# Recognition of carbon monoxide dehydrogenase by a helical minibinder

The target was a protein from Chloroflexota annotated as carbon monoxide dehydrogenase, possibly a single domain of it. Its site combined a largely nonpolar helical surface with neighboring strands and loops, bordered by polar and charged side chains. The binder was an 86-residue miniprotein that addressed this site with two helices.

Target sequence: MKIANHYTFTAPRERIWPLIYDPAALAGLIPGCEKLEQVSPDEYRGQIQLRLPAVVGTYQTYVKLVEREEPSYCLFEGEVSGGPGSVKGTASFRLEALGEGETLMNYEGQGIISGPLGQLNSRFIEGIANTLIKQGLARLNQQAQK

Starting binder sequence: SNGLTEEEQEEEEEEDREEKEELKKEAKGMMKEFMKKMKKYEKKLKKAEKKGKKKKAKRNLRIVIMLRNLIIFLATAYQQLEAFDN

Predicted complex (target, then binder):
């Protein structure tokens, strides 16, 4: 599984950069994530709850900052695991100030899917991931307007 | 790509909407298929239990659980794609 895409914020890089590292803002980027706790200087843990009228599921998530070049680049390692399986891998982003109060983010990630989720087409999983990431970045952009 | 014009912005938004709808359609189709399969294996599980075939019952149960988990994932993905615009 591999993803790569971009997003343009309507806010300056100095406003976007600190928001990405706020645990409350990060939790808001992940649908169903109730809490993301910092468990060491560069490690975070959280739970993602999937809620449907008849069914409830819980996923554990773990994120580690591997490399950081403020205010432009970050590399993460991560894992999400639960009933349908797990995804383990890396993700990174790079911010470029465009001028006129805009910021371009290029992001990419790769991972290994284990368990029942591996029955699904990887292009479909990648499509879902890209869509959810864009939705989360749009929420972050809205927060940057406040 | 940087500093998109109004026309380029509208075009990107339309492409995102189209991709989102295609993903929802794929998720719905797969849910339908997996629900049908799960019903089939639920019947096989009950039959194996009634006949006391423990090994076969265990295998069929694992398949039912796997399909349930996939359906849950797909239903969740569908809901997230539908609700995001708010």

All structures were computed, and every outcome reflects a predicted interface score rather than a measured affinity. Each variant was made from, and compared with, the best design so far, called the template. Changes always refer to binder residues.

## 1. Positions 9 and 81

Changing Gln9 to Lys in the first helix and Leu81 to Met in the second produced a large predicted gain, and this variant became the template. Gln9 had no stable partner, whereas lysine formed a salt bridge with target Glu102. Met81 kept leucine's contact with target Thr131 but gave up Ile128. Binder Lys20 and the backbone of Gln80 also acquired hydrogen bonds to target Gln135. The new polar links plausibly helped, although neither change was tested alone.

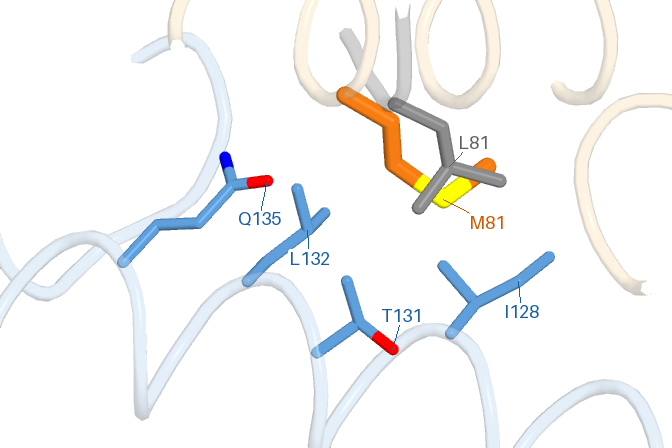
Leu81 to Met beside target Ile128, Thr131, Leu132 and Gln135, with the old side chain gray, the new one orange and target residues blue. Here and below, any dashes link polar atoms that lie close in one sampled model; the description keeps to bonds found in a majority of the models.

## 2. Positions 30, 72 and 81

The variant with Met30 to Leu, Ile72 to Leu and Met81 to Leu ranked lower and was set aside. Leu30 and Leu72 preserved contacts with target Phe124 and Val55, respectively, and Leu81 touched Leu132 as well as Thr131. However, both recently acquired hydrogen bonds to target Gln135 disappeared. Their presence with Met81 and absence here suggested that flexible methionine better accommodated this polar arrangement.

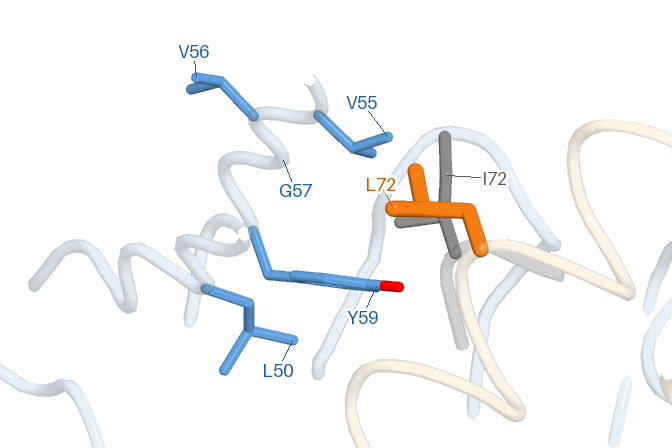
Ile72 to Leu near target Leu50, Val55 and Tyr59.

## 3. Positions 3 and 20

Gly3 to Leu, in the N-terminal loop, and Lys20 to Tyr were together computed to be strongly unfavorable. Leu3 lost glycine's marginal contact with target Leu98, while Tyr20 reproduced lysine's contacts with Thr131 and Gln135. The binder nevertheless shifted, separating its Asn69 from target Gly83 and Pro84. The local contacts did not explain that movement.

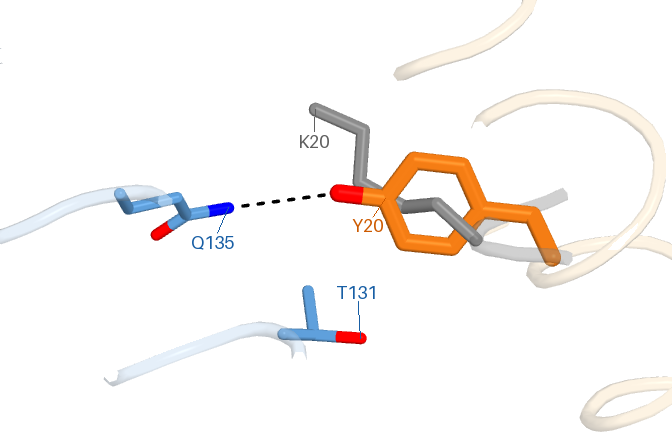
Lys20 to Tyr beside target Thr131 and Gln135.

## 4. Positions 2, 73 and 80

A large predicted loss followed Asn2 to Gln, Phe73 to Met and Gln80 to Ile. Position 2 still only grazed target Leu98. In the second helix, Met73 retained target Pro84, Leu117 and Leu120 but lost Ile125. Ile80 kept target Leu132, but the hydrogen bonds to the Gly32 backbone and Gln135 vanished. Removing both a broad aromatic ring and a hydrogen-bonding amide probably worsened the fit.

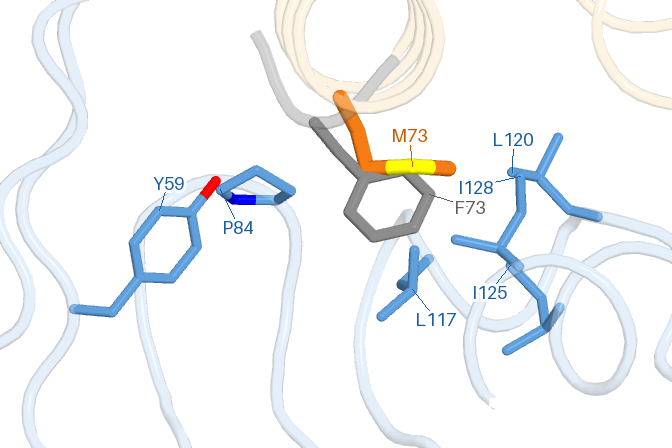
Phe73 to Met among target Pro84, Leu117, Leu120, Ile125 and Ile128.

## 5. Positions 77 and 84

With Ala77 to Gly and Phe84 to Ile, the design was far inferior by the score, and it could not be placed reliably on the target. In the template, Ala77 had rested against target Ile128, and Phe84 against Gln135, Ala138 and Arg139. Glycine removes a methyl group and tends to destabilize helices, while isoleucine lacks a flat ring. Either could have undermined the end of the second helix.

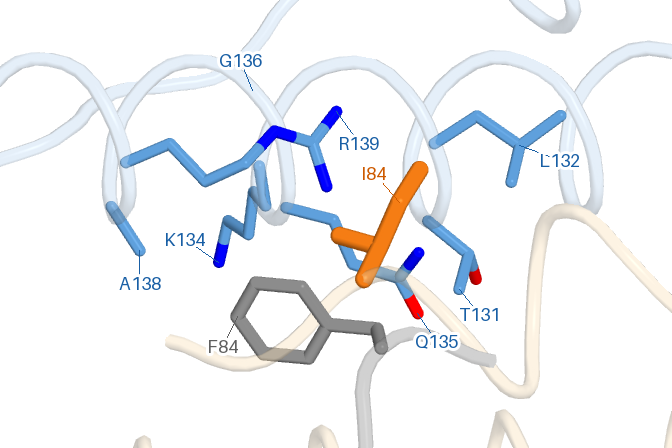
Phe84 to Ile near target Gln135, Ala138 and Arg139, with the variant overlaid on the template's pose.

## 6. Positions 30, 34 and 68

Met30 to Leu, Phe34 to Tyr and Arg68 to Glu gave a predicted gain, and all three were carried into a new template. In the first helix, Leu30 still met target Phe124 and Tyr34 still met Leu120. Position 68 had no lasting contact with either charge, and binder Phe73 lost target Ile125. These contacts did not explain the improvement. They did show Leu30 to be tolerated, pointing to the other changes as likelier causes of the loss in variant 2.

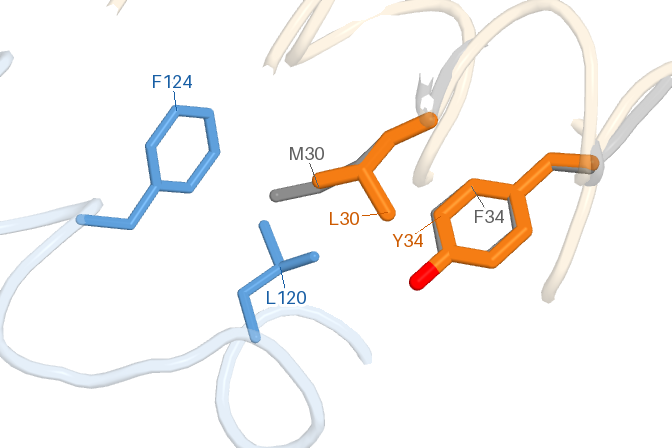
Met30 to Leu and Phe34 to Tyr beside target Leu120 and Phe124.

## 7. Positions 69 and 75

Asn69 to Val with Ala75 to Ser, both in the second helix, left the score essentially unchanged, so the template stood. Valine gave up asparagine's hydrogen bond to the target Gly83 backbone, kept Pro84 and added Pro116. Ser75 lost alanine's contact with target Leu52, while binder Leu70 gained Leu117. New nonpolar packing may have offset what was lost.

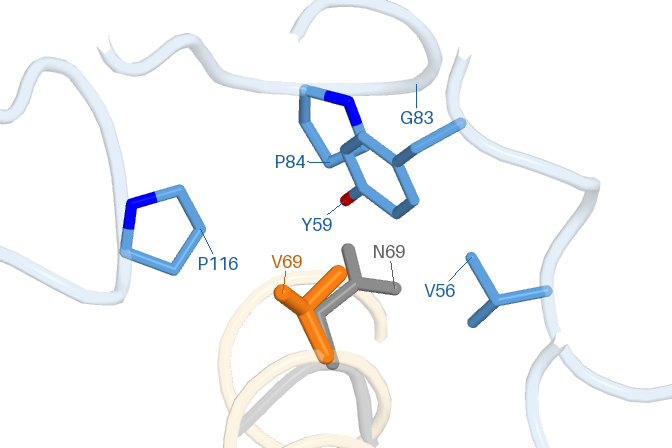
Asn69 to Val near target Gly83, Pro84 and Pro116.

## 8. Positions 34, 81 and 84

The combination of Tyr34 to Phe, Met81 to Tyr and Phe84 to Tyr ranked much lower. In a shifted pose, Phe34 lost target Leu120, Tyr81 exchanged Thr131 for Leu132, and Tyr84 only brushed Gln135 and Arg139. The salt bridge from binder Lys9 to target Glu102 also broke. Since Phe34 had served in earlier templates, the two bulkier residues near the C-terminus were the likelier cause.

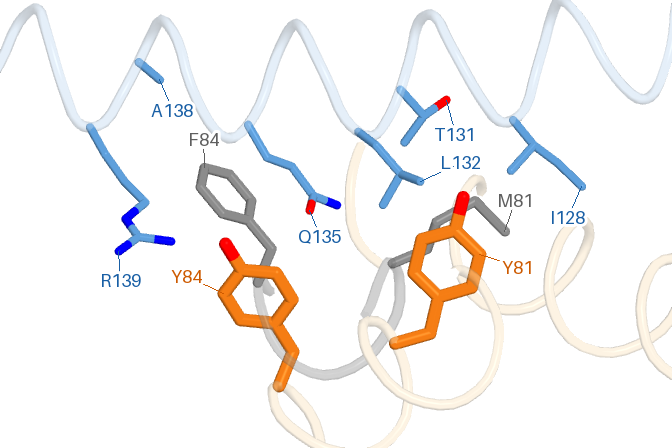
Met81 to Tyr and Phe84 to Tyr near target Thr131, Leu132, Gln135 and Arg139.

## 9. Positions 68 and 75

Glu68 to Asp and Ala75 to Tyr were computed to be neutral and were not adopted. Neither acid at position 68 engaged the target, and tyrosine touched target Leu52 as alanine had. Together with the serine in variant 7, this suggested that position 75 lay at a permissive edge, where added bulk earned little.

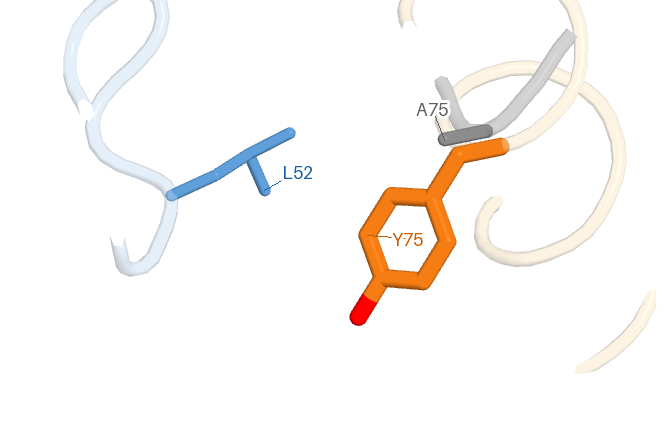
Ala75 to Tyr beside target Leu52.

## 10. Positions 70 and 84

Leu70 to Ala and Phe84 to Trp, both in the second helix, proved markedly inferior by the score. Ala70 kept target Pro116 but traded Leu120 for Leu117, while Trp84 retained all of phenylalanine's partners. The pose shifted, costing binder Tyr34 its contact with target Leu120 and Asn69 its hydrogen bond. Shrinking one nonpolar residue while enlarging another may have reseated the helix.

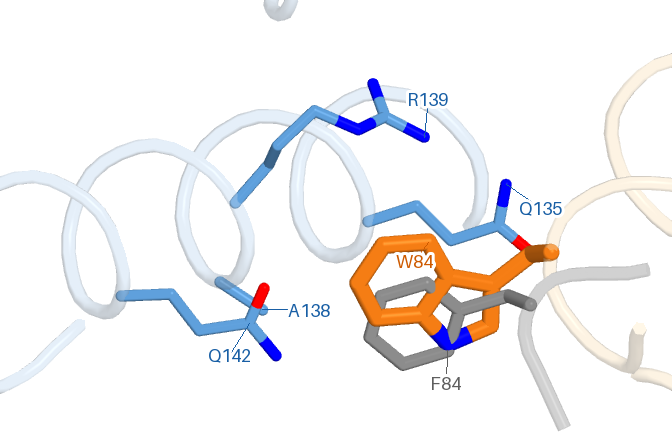
Phe84 to Trp beside target Gln135, Ala138 and Arg139.

## 11. Positions 12, 66 and 74

Glu12 to Ser, Met66 to Phe and Leu74 to Asn brought a severe predicted loss, with no dependable binding arrangement. Glu12 had hydrogen-bonded to target His6, Met66 had lain against Pro116 and Gln119, and Leu74 against Phe124. Serine shortened the reach, phenylalanine added rigid bulk, and asparagine put an amide at a nonpolar contact. Their separate effects could not be resolved.

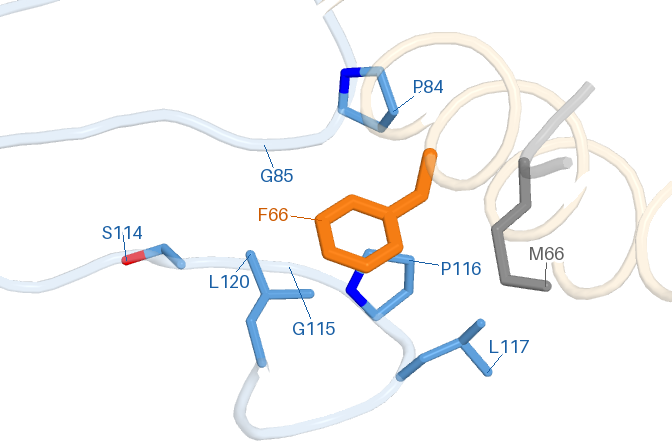
Met66 to Phe near target Pro84, Pro116, Leu117 and Leu120.

## 12. Positions 16 and 23

In the first helix, Asp16 to Phe and Leu23 to Asp were computed to be highly unfavorable. Phe16 touched target Lys134 and Gln135 but could not reproduce the salt bridge to Lys134. Asp23 kept target Ile128 and hydrogen-bonded to Thr131, yet lost leucine's contacts with Phe124 and Gly127. The binder shifted and its Lys9 and Glu12 lost their partners. A ring facing a charge and a charge facing nonpolar surface were both plausible mismatches.

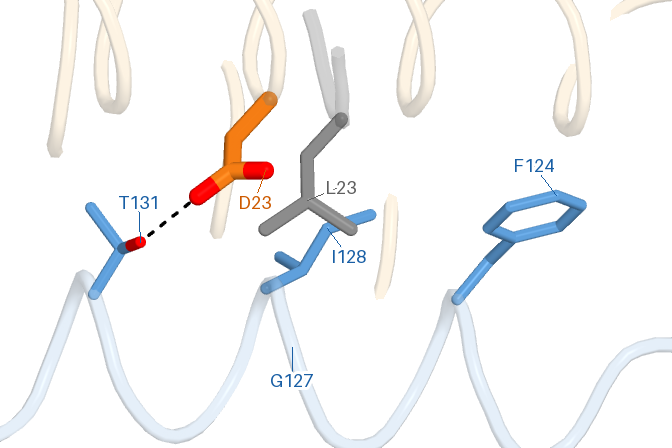
Leu23 to Asp near target Phe124, Gly127, Ile128 and Thr131.

## 13. Positions 23, 69 and 70

The variant carrying Leu23 to Ser, Asn69 to Phe and Leu70 to Trp ranked far lower, and its placement was uncertain. Serine probably covered little of the patch around target Phe124 and Ile128 that leucine had occupied. The two large rings may also have crowded the surface where Asn69 had met target Gly83 and Pro84, and Leu70 had met Pro116 and Leu120.

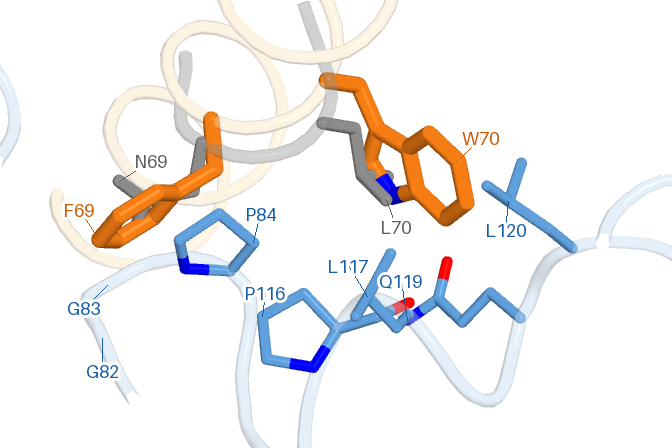
Asn69 to Phe and Leu70 to Trp near target Gly83, Pro84, Pro116 and Leu120, with the variant overlaid on the template's pose.

## 14. Positions 80 and 81

Gln80 to Asn and Met81 to Lys caused a large predicted loss. The binder adopted a different pose, in which Asn80 touched target Leu132 without the former hydrogen bonds to Gly32 and Gln135. Lys81 lost Thr131 and found no stable replacement. The shorter amide may have lacked reach, and a charge probably suited this position less well than methionine or leucine.

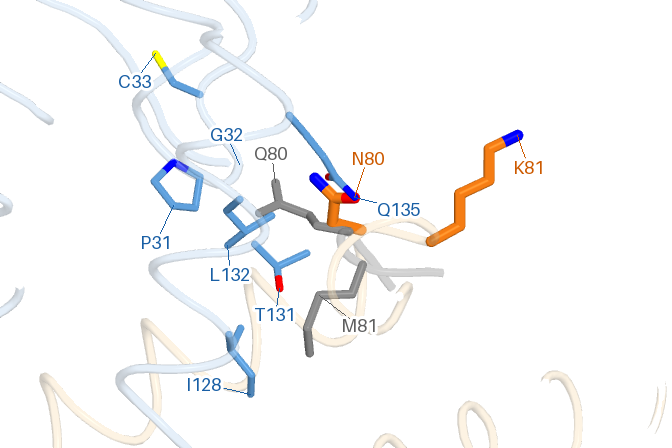
Gln80 to Asn and Met81 to Lys near target Gly32, Thr131, Leu132 and Gln135.

## 15. Positions 3, 34 and 84

Gly3 to Arg, Tyr34 to Glu and Phe84 to Leu made the design far inferior by the score. Arg3 replaced a marginal contact with salt bridges to target Glu100 and Glu102. However, Glu34 lost target Leu120, Leu84 retained only Gln135, and binder Lys20 lost its hydrogen bond. New charge pairs at the periphery apparently could not compensate for the two missing rings.

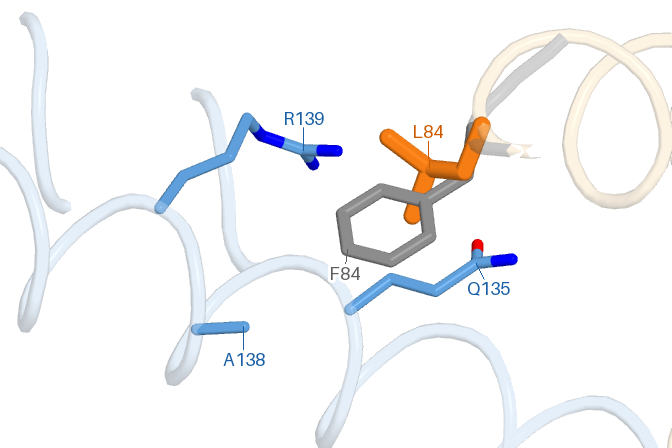
Phe84 to Leu beside target Gln135, Ala138 and Arg139.

## 16. Positions 26 and 68

Glu26 to Leu with Glu68 to Tyr was computed to be very unfavorable. Leu26 added target Ile128 to the existing Phe124 contact. Tyr68, at a previously unengaged position, reached target Val55, Pro84 and Gly85 and hydrogen-bonded to Tyr59. These contacts came with a shifted pose that broke the polar links of binder Lys9, Glu12 and Asp16, which may have outweighed the added packing.

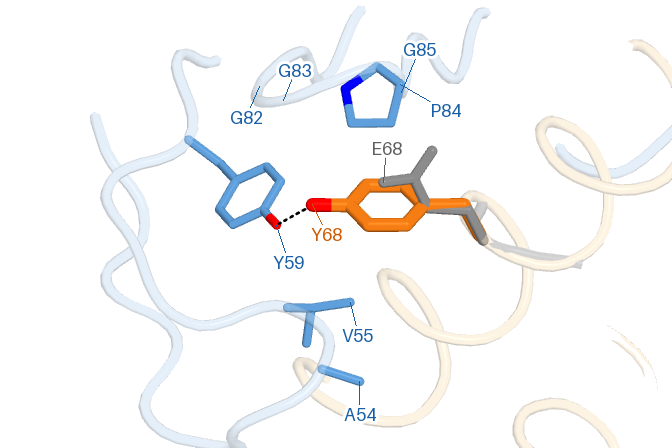
Glu68 to Tyr near target Val55, Tyr59, Pro84 and Gly85, with the template overlaid on the variant's pose.

## 17. Positions 12, 26 and 84

After Glu12 to Gln, Glu26 to Asp and Phe84 to Ile, the design ranked lower. Gln12 lost the hydrogen bond to target His6 and only skimmed Lys134, while Asp26 kept Phe124. Ile84 made none of phenylalanine's contacts, consistent with a short, branched side chain fitting this surface poorly.

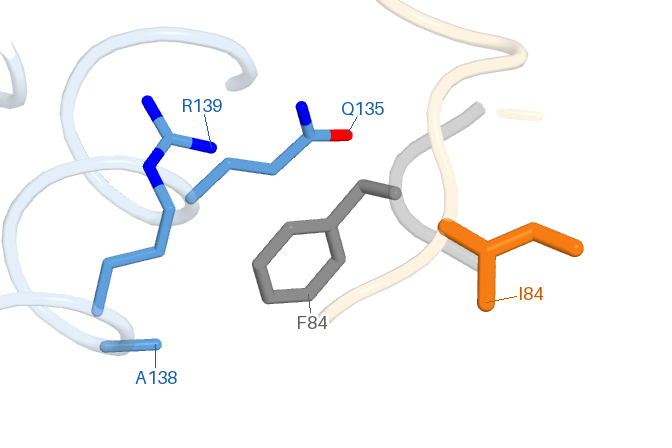
Phe84 to Ile beside target Gln135, Ala138 and Arg139.

## The resulting design

Variant 6 was the best overall, ranking far above the start with a confidently predicted interface. It carried Gln9 to Lys, Met30 to Leu, Phe34 to Tyr, Arg68 to Glu and Leu81 to Met.

Final binder sequence: SNGLTEEEKEEEEEEDREEKEELKKEAKGLMKEYMKKMKKYEKKLKKAEKKGKKKKAKRNLRIVIMLENLIIFLATAYQQMEAFDN

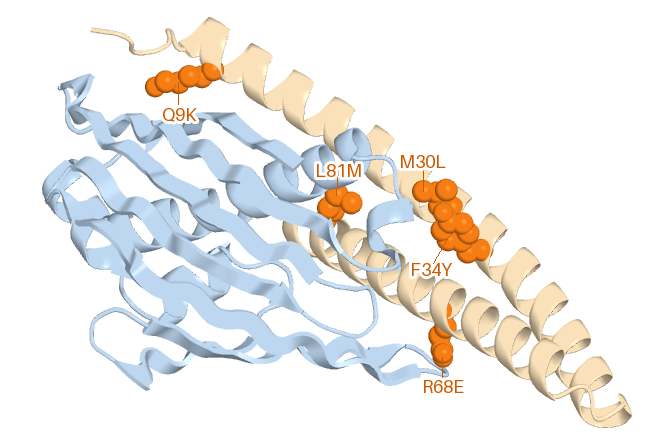
The final complex, with the target pale blue, the binder pale orange and side chains that differ from the start as orange spheres.

## What the predictions favored

Because changes came in groups, individual preferences remained inferences. The predictions favored a nonpolar center, with binder Leu23, Leu30 and Leu74 around target Phe124, small Ala77 against Ile128, and Leu70, Phe73 and an aromatic residue at 34 against Leu120. At the end of the second helix, they favored flexible Met81 against target Thr131 and Phe84 against Gln135, Ala138 and Arg139. Every variant replacing Phe84 ranked lower.

Around this center they favored matched polar groups: binder Lys9 with target Glu102, Glu12 with His6, Asp16 with Lys134, Lys20 with Gln135, and Gln80 with the Gly32 backbone. Binder position 75 tolerated varied side chains, and position 69 accepted valine.

The predictions argued against polar replacements at binder positions 23 and 74, charges at 34 and 81, large size changes at 70, and shortening or removing the amide at 80. They also disfavored added bulk whose new contacts came at the cost of displacing the binder from its existing partners.